Target, a DUF4259 domain-containing protein from unclassified Bacteroidota: MTNSTFSNFESETTATFTEDLIVNGYGLIAIALETIIDDAENADIISCEEALLSSEIIAAATGNPAHDFPGDLLEWMHTHIPQGSAEHANLLEMREKAADAIDNIVTNSELRELWEDTNSFSEWFDAQVALQKRILE

Starting nanobody, numbered sequentially along the chain: QVQLVESGGGLVQAGGSLRLSCAASGFTDEPRSYYWYRQAPGKEREWVAAILSKGGPTEYADSVKGRFTISRDNAKNTVYLQMNSLKPEDTAVYYCYVVQKGPYWGQGTQVTVSA

Co-folded model of the target and the binder:
Amino acid sequence: MTNSTFSNFESETTATFTEDLIVNGYGLIAIALETIIDDAENADIISCEEALLSSEIIAAATGNPAHDFPGDLLEWMHTHIPQGSAEHANLLEMREKAADAIDNIVTNSELRELWEDTNSFSEWFDAQVALQKRILE
Amino acid sequence: QVQLVESGGGLVQAGGSLRLSCAASGFTDEPRSYYWYRQAPGKEREWVAAILSKGGPTEYADSVKGRFTISRDNAKNTVYLQMNSLKPEDTAVYYCYVVQKGPYWGQGTQVTVSA
């Protein structure tokens, strides 16, 4: 067993999605997941990455953040999605939707096609399986 | 009530083969994907293989690729793990896992590979 070296936070989408969340609010998380649930096979790479980042935020809301979860995003969550808030409860209600979105992305998507052609596909896939587990635990 | 039941584990010599089964029951909708995990003594549970969506792709951890094959029989609601060319390092409890509306884990089945 090797530890995964892949991180969903290494993409350029991380910075732009974080800025969008700060400006437009946490409602973008539901939109990102629903975009993938509605049509994963035709969603572009950025939409897939936004759904995976949204799933990372939900994992953090359940108490299971990635080891490398960005500090500025964690601070944003503490300010705008504090424990006990309606916003926090709404994120926890999306856990199954997030797991379903991840399953769709790893099964058939433009993002899967991108990673299939690399030497890092196994690490990418492992990271998404681990993310599903962190969301549901 | 959802239930996953693994079977087929046992003691086998290195180089041998085993076929594990996982029978699924109680799901309102058939599971889209099934995962196999394993846990060796003193280690964390690790992913081994996945069969994604009905008729979708199969994926394997690097440590088992080429030796293990996951498959499913939807008529029996059963997923299988065919394990060939077994090594002592494959010794573990093997678990069936479904993420859908879960998590759901089976009770596990012990596989022991002797030198």

Nothing here has been measured: the structures and the effects on binding are all computed predictions.

## Candidate 1: P57V

P57V is predicted to weaken binding. In the starting design this CDR2 proline rests against the target's R112, whereas the valine version has no reliable placement on the target. Proline restricts the backbone, so it may be helping to shape the loop. The starting sequence remains the working design.

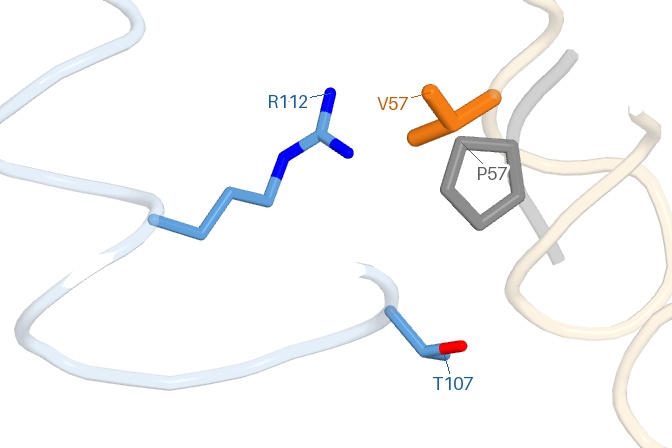
P57V beside target T107 and R112, with the old side chain in gray, the new one in orange and target residues in blue. Only one of the repeated predictions is pictured each time, with dashes for its possible hydrogen bonds; the text follows the consensus of the predictions, so the two can differ.

## Candidate 2: Y35I+G102R

With Y35I+G102R, predicted binding weakens. Y35 in CDR1 hydrogen-bonds to target D103 and Q132 and lies against V129, while G102 in CDR3 only grazes target E96. Isoleucine cannot make those hydrogen bonds, and arginine adds bulk where there was no side chain. Either could be responsible, and the new complex is too uncertain to tell us which.

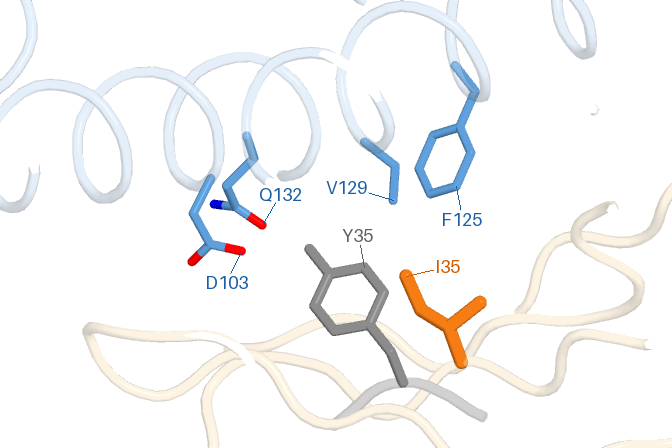
The Y35I edit with target D103, F125, V129 and Q132.

## Candidate 3: G102K

On its own, G102K is expected to weaken binding. A lysine could in principle pair with the target's E96, which the glycine just brushes, but no dependable binding arrangement emerges. My inference is that CDR3 needs glycine's small size or backbone freedom here more than a positive charge.

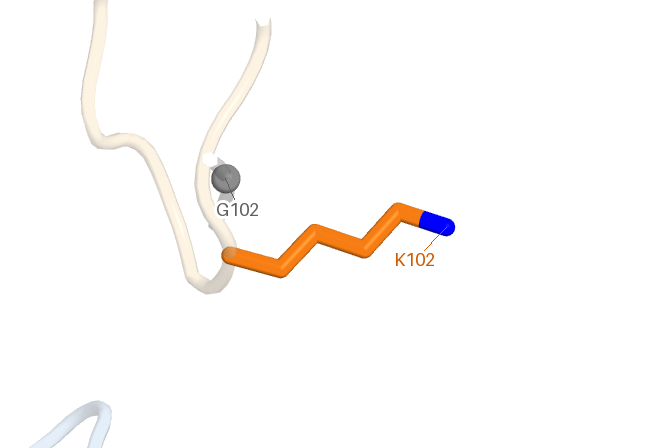
G102K, with no target residue near enough to be drawn.

## Candidate 4: S33D+Y97R

The prediction for S33D+Y97R is weaker binding. S33 in CDR1 hydrogen-bonds to target D103, so an aspartate would plausibly set one negative charge against another. In CDR3, arginine replaces an aromatic ring lying at the edge of target K133 and L136. The new contacts cannot be read reliably, and the cost cannot be divided between the edits.

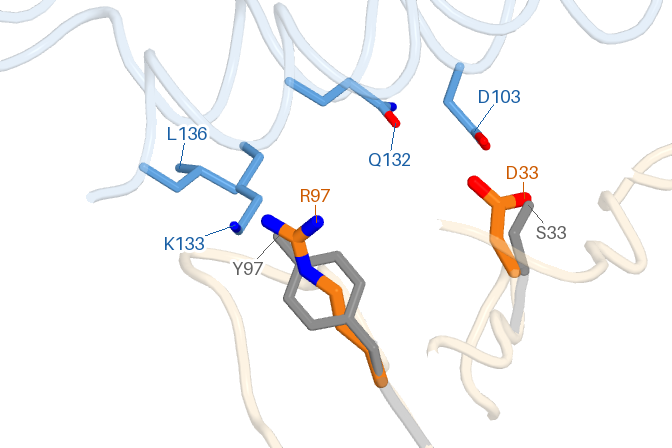
S33D+Y97R laid onto the working design's pose, with target D103, Q132, K133 and L136.

## Candidate 5: S53R+E59F

S53R+E59F, both in CDR2, is predicted to weaken binding. Binder S53 hardly reaches target T107, but E59 forms a salt bridge with target R112 and sits against F121 and F125. Phenylalanine might suit those aromatic neighbours, yet it gives up the charge pairing. That is a possible cause, though the candidate's placement is unresolved and S53R may contribute.

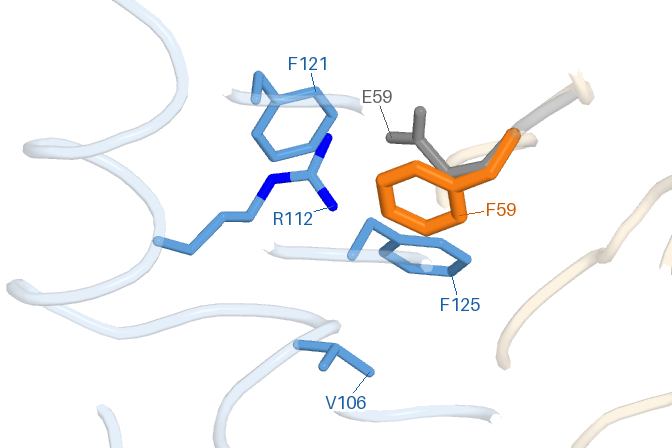
E59F superimposed on the working design's pose, among target V106, R112, F121 and F125.

## Candidate 6: Y35I+S53Y

Combining Y35I+S53Y weakens binding in the prediction. Isoleucine again removes the hydroxyl that bonds to target D103 and Q132, while a large ring replaces the small serine near target T107. No trustworthy geometry results. Suspicion falls on Y35I, shared with candidate 2, but neither pair isolates it.

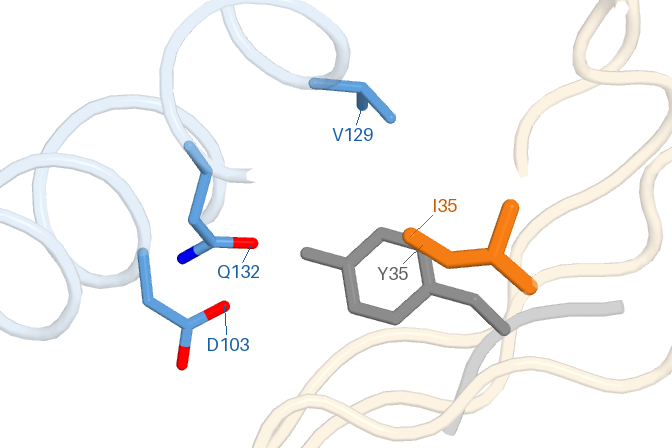
Y35I next to target D103, V129 and Q132.

## Candidate 7: P57A+G102K

Binding is expected to weaken with P57A+G102K. The binder gives up the proline against target R112 and the glycine near target E96, and its position on the target becomes uncertain. G102K is already unfavourable alone, so this says little about alanine at 57.

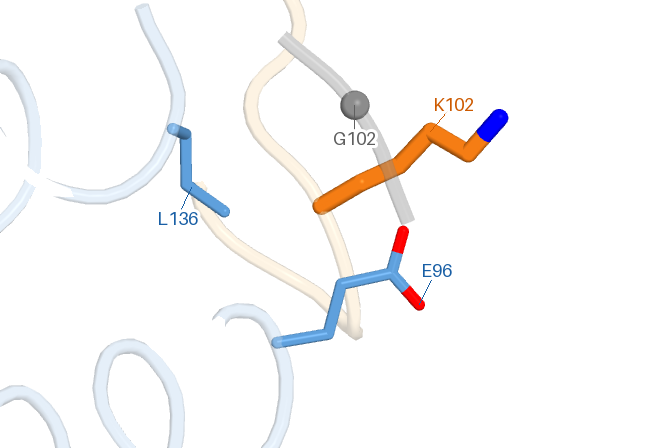
G102K shown with target E96 and L136.

## Candidate 8: Y35L

The single edit Y35L is predicted to weaken binding, leaving the starting sequence as the working design. Leucine could offer target V129 a hydrophobic surface, but it has nothing polar for D103 or Q132, and no convincing complex forms. With position 35 now isolated, it seems that hydrophobicity cannot stand in for tyrosine's ring and hydroxyl, which also fits both isoleucine candidates.

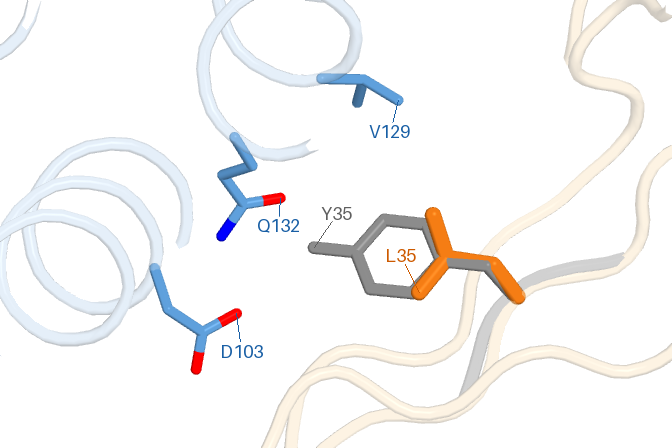
Y35L overlaid on the working design's pose, with target D103, V129 and Q132.

## Candidate 9: V99T

V99T is predicted to strengthen binding and enters the working design. This CDR3 residue lies against target Q132 and L136 both before and after the edit, so the contacts do not explain the gain. Threonine keeps valine's branched shape while exchanging a methyl for a hydroxyl, which may better suit a partly polar patch.

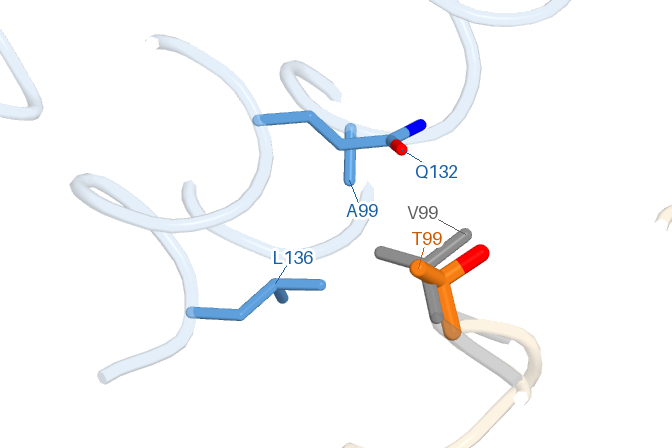
V99T with target A99, Q132 and L136.

## Candidate 10: L52F+Q100S

Adding L52F+Q100S weakens predicted binding. L52 in CDR2 nestles against target V106, T107 and F125; phenylalanine keeps those neighbours and also reaches D103. In CDR3, Q100 has no consistent partner, and serine only skims target E96. Elsewhere, binder R32 loses its salt bridge to target D103, and binder T99 comes away from target Q132. The larger ring may be nudging the interface out of position, although the serine could also matter.

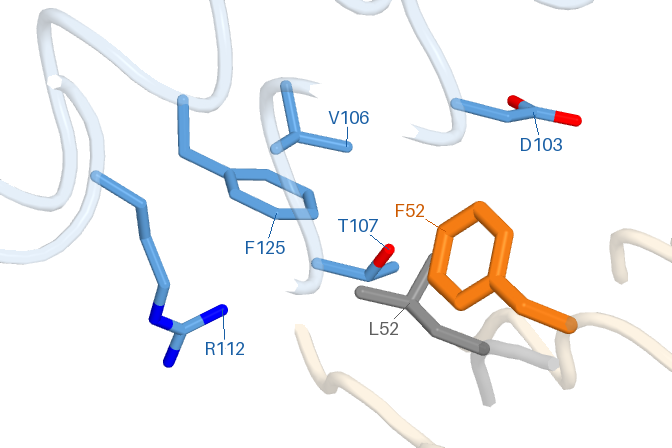
L52F surrounded by target D103, V106, T107, R112 and F125.

## Candidate 11: L52F

Taken alone, L52F is also expected to weaken binding. Leucine's fit against target V106, T107 and F125 gives way to a complex too uncertain to interpret. Phenylalanine is therefore unfavourable even without Q100S, probably because this patch accommodates a smaller, more flexible side chain better. The working design keeps L52.

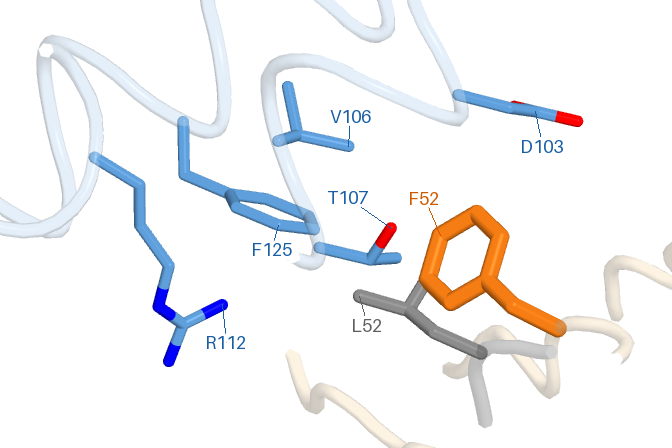
L52F as a single edit, with target D103, V106, T107, R112 and F125.

## Candidate 12: K101T+P103V

For the CDR3 pair K101T+P103V, predicted binding strengthens, and both edits are carried forward. K101 has a salt bridge to target E96 going into this step, and threonine retains only a glancing contact. Valine at 103 leans on target L136, as the proline does.

The additions come elsewhere. Binder Y35 settles against target D103 and Q132, and framework Y37 gains a hydrogen bond to the backbone of target V129. In exchange, binder R32 loses its salt bridge to target D103, while target Q132 loses its hydrogen bond with Y35 and its contact with T99. I read this as an altered CDR3 letting the nanobody seat itself differently, though neither edit can take the credit alone.

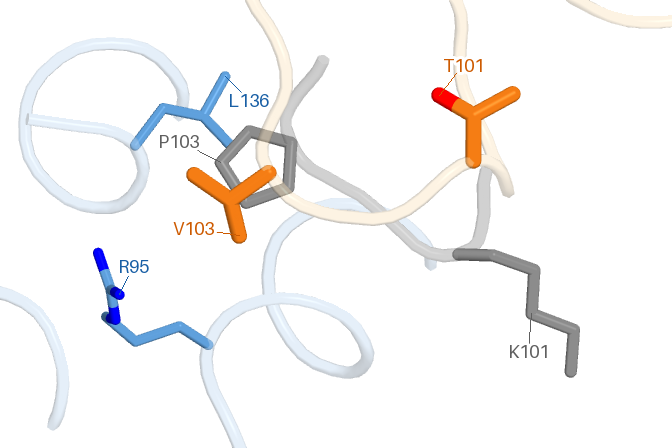
K101T+P103V with target R95 and L136, the previous binder laid onto the new pose.

## Candidate 13: T101Y

T101Y is predicted to weaken binding sharply. Where threonine just brushes target E96, the tyrosine makes a backbone hydrogen bond with target D100. Binder R32 also gains salt bridges to target D100 and D103 and a contact with T107. However, binder Y35 no longer rests on target V129 and Q132, and binder Y37 loses its bond to the V129 backbone. The seating of Y35 and Y37 appears to be worth more than the added charge pairs, and T101 stays.

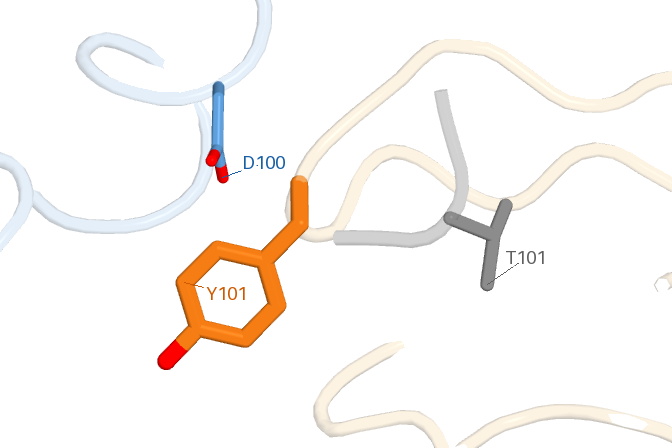
T101Y and target D100, with the previous binder superimposed on the new pose.

## Candidate 14: S53K+T99S

S53K+T99S is expected to strengthen binding, and the pair joins the working design. Binder S53 scarcely meets target T107, whereas the longer lysine forms a salt bridge with target D103 and a hydrogen bond to N104. Binder T99 by now lies against target D103; serine keeps that contact and adds a hydrogen bond. A backbone hydrogen bond between framework R45 and target K133 is lost. Both new side chains complement the same aspartate, a plausible source of the gain, but their separate shares are unknown.

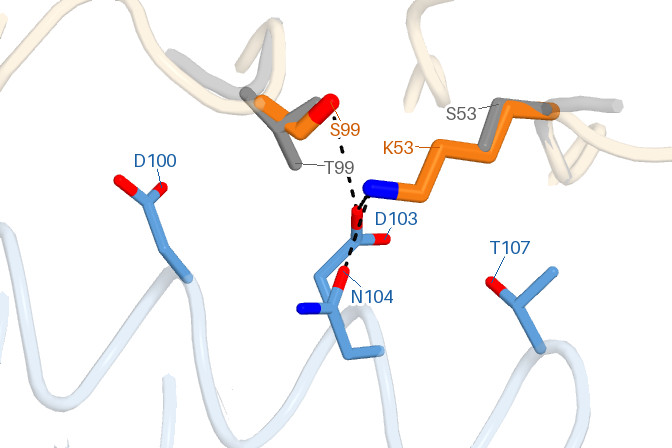
S53K+T99S with target D100, D103, N104 and T107.

## Candidate 15: P57V+G102K

Predicted binding weakens greatly with P57V+G102K. In the working design, P57 no longer has a persistent target contact, and G102 only grazes target E96 and L136. The candidate cannot be placed with confidence, and such sparse contacts do not explain so large a loss. Each edit is also unfavourable alone in the starting design, which suggests a role in loop shape for these residues.

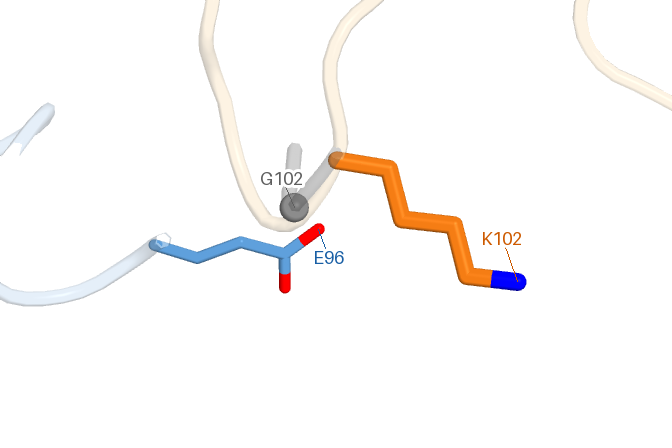
The G102K edit and target E96.

## Candidate 16: Y35D+A50N

Y35D+A50N is predicted to weaken binding by a wide margin. Binder Y35 hydrogen-bonds to target D103 and fits against D103, V129 and Q132; aspartate removes the ring and would bring a like charge toward D103. In CDR2, asparagine puts a larger, polar group where alanine lightly meets target F125. Both changes could hurt, but there is no reliable structure to check this against, and neither is kept.

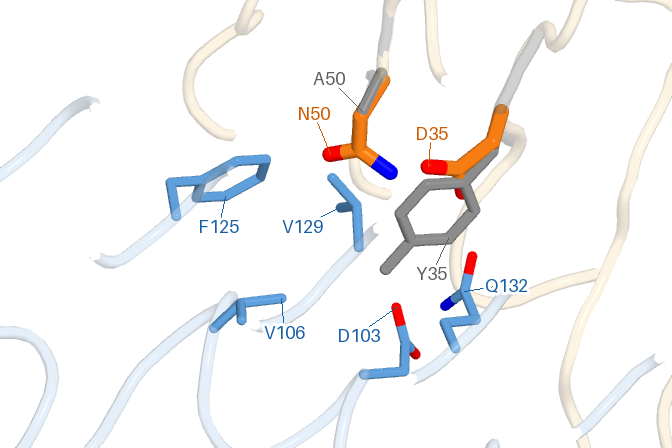
Y35D+A50N laid onto the working design's pose, with target D103, V106, F125, V129 and Q132.

## The resulting design

The best design overall is candidate 14, which carries S53K+V99S+K101T+P103V relative to the start, with position 99 reached by way of threonine. It is predicted to bind far more strongly than the starting nanobody, and its modelled interface is moderately confident.

Final sequence: QVQLVESGGGLVQAGGSLRLSCAASGFTDEPRSYYWYRQAPGKEREWVAAILKKGGPTEYADSVKGRFTISRDNAKNTVYLQMNSLKPEDTAVYYCYVSQTGVYWGQGTQVTVSA

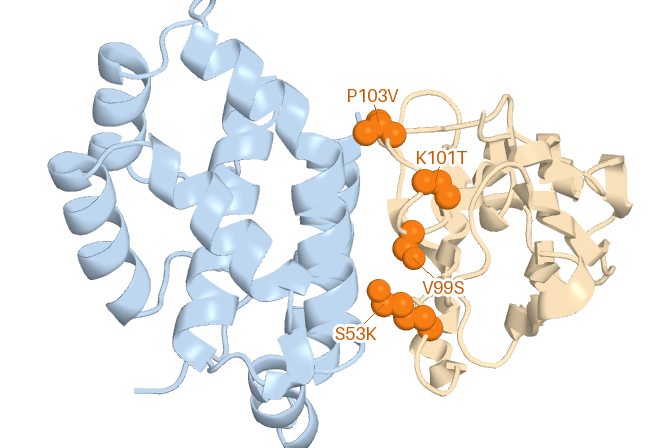
The whole final complex, with the target in pale blue, the binder in pale orange and the side chains that differ from the start as orange spheres.

## What this target wants from a binder

The predictions favor a binder that surrounds target D103, on this largely helical surface, with hydrogen-bond donors and a positive charge. Binder S33, Y35 and S99 supply hydroxyls, and K53 supplies the charge while also reaching target N104. Tyrosine suits position 35 particularly well, since its ring also covers target V129 and Q132, with binder Y37 hydrogen-bonding alongside.

Around that polar centre, they favor well-fitted hydrophobic side chains: leucine at binder 52 against target V106, T107 and F125, framework W47 over target F125 and V129, and binder Y97, V103 and W105 around target L136. Complementary charges complete the modelled interface, with binder E59, E44 and K54 pairing with target R112, K133 and E41 respectively, although none of these pairs is tested in isolation.

The predictions disfavor replacing binder Y35 with an aliphatic or acidic residue, enlarging L52 to phenylalanine or T101 to tyrosine, exchanging P57 for valine, and putting a long basic side chain at G102. Acidic residues facing target D103 also look unpromising, though all the evidence on acids comes from paired edits. Extra salt bridges do not ensure stronger predicted binding, especially when Y35 and Y37 lose contacts in the exchange.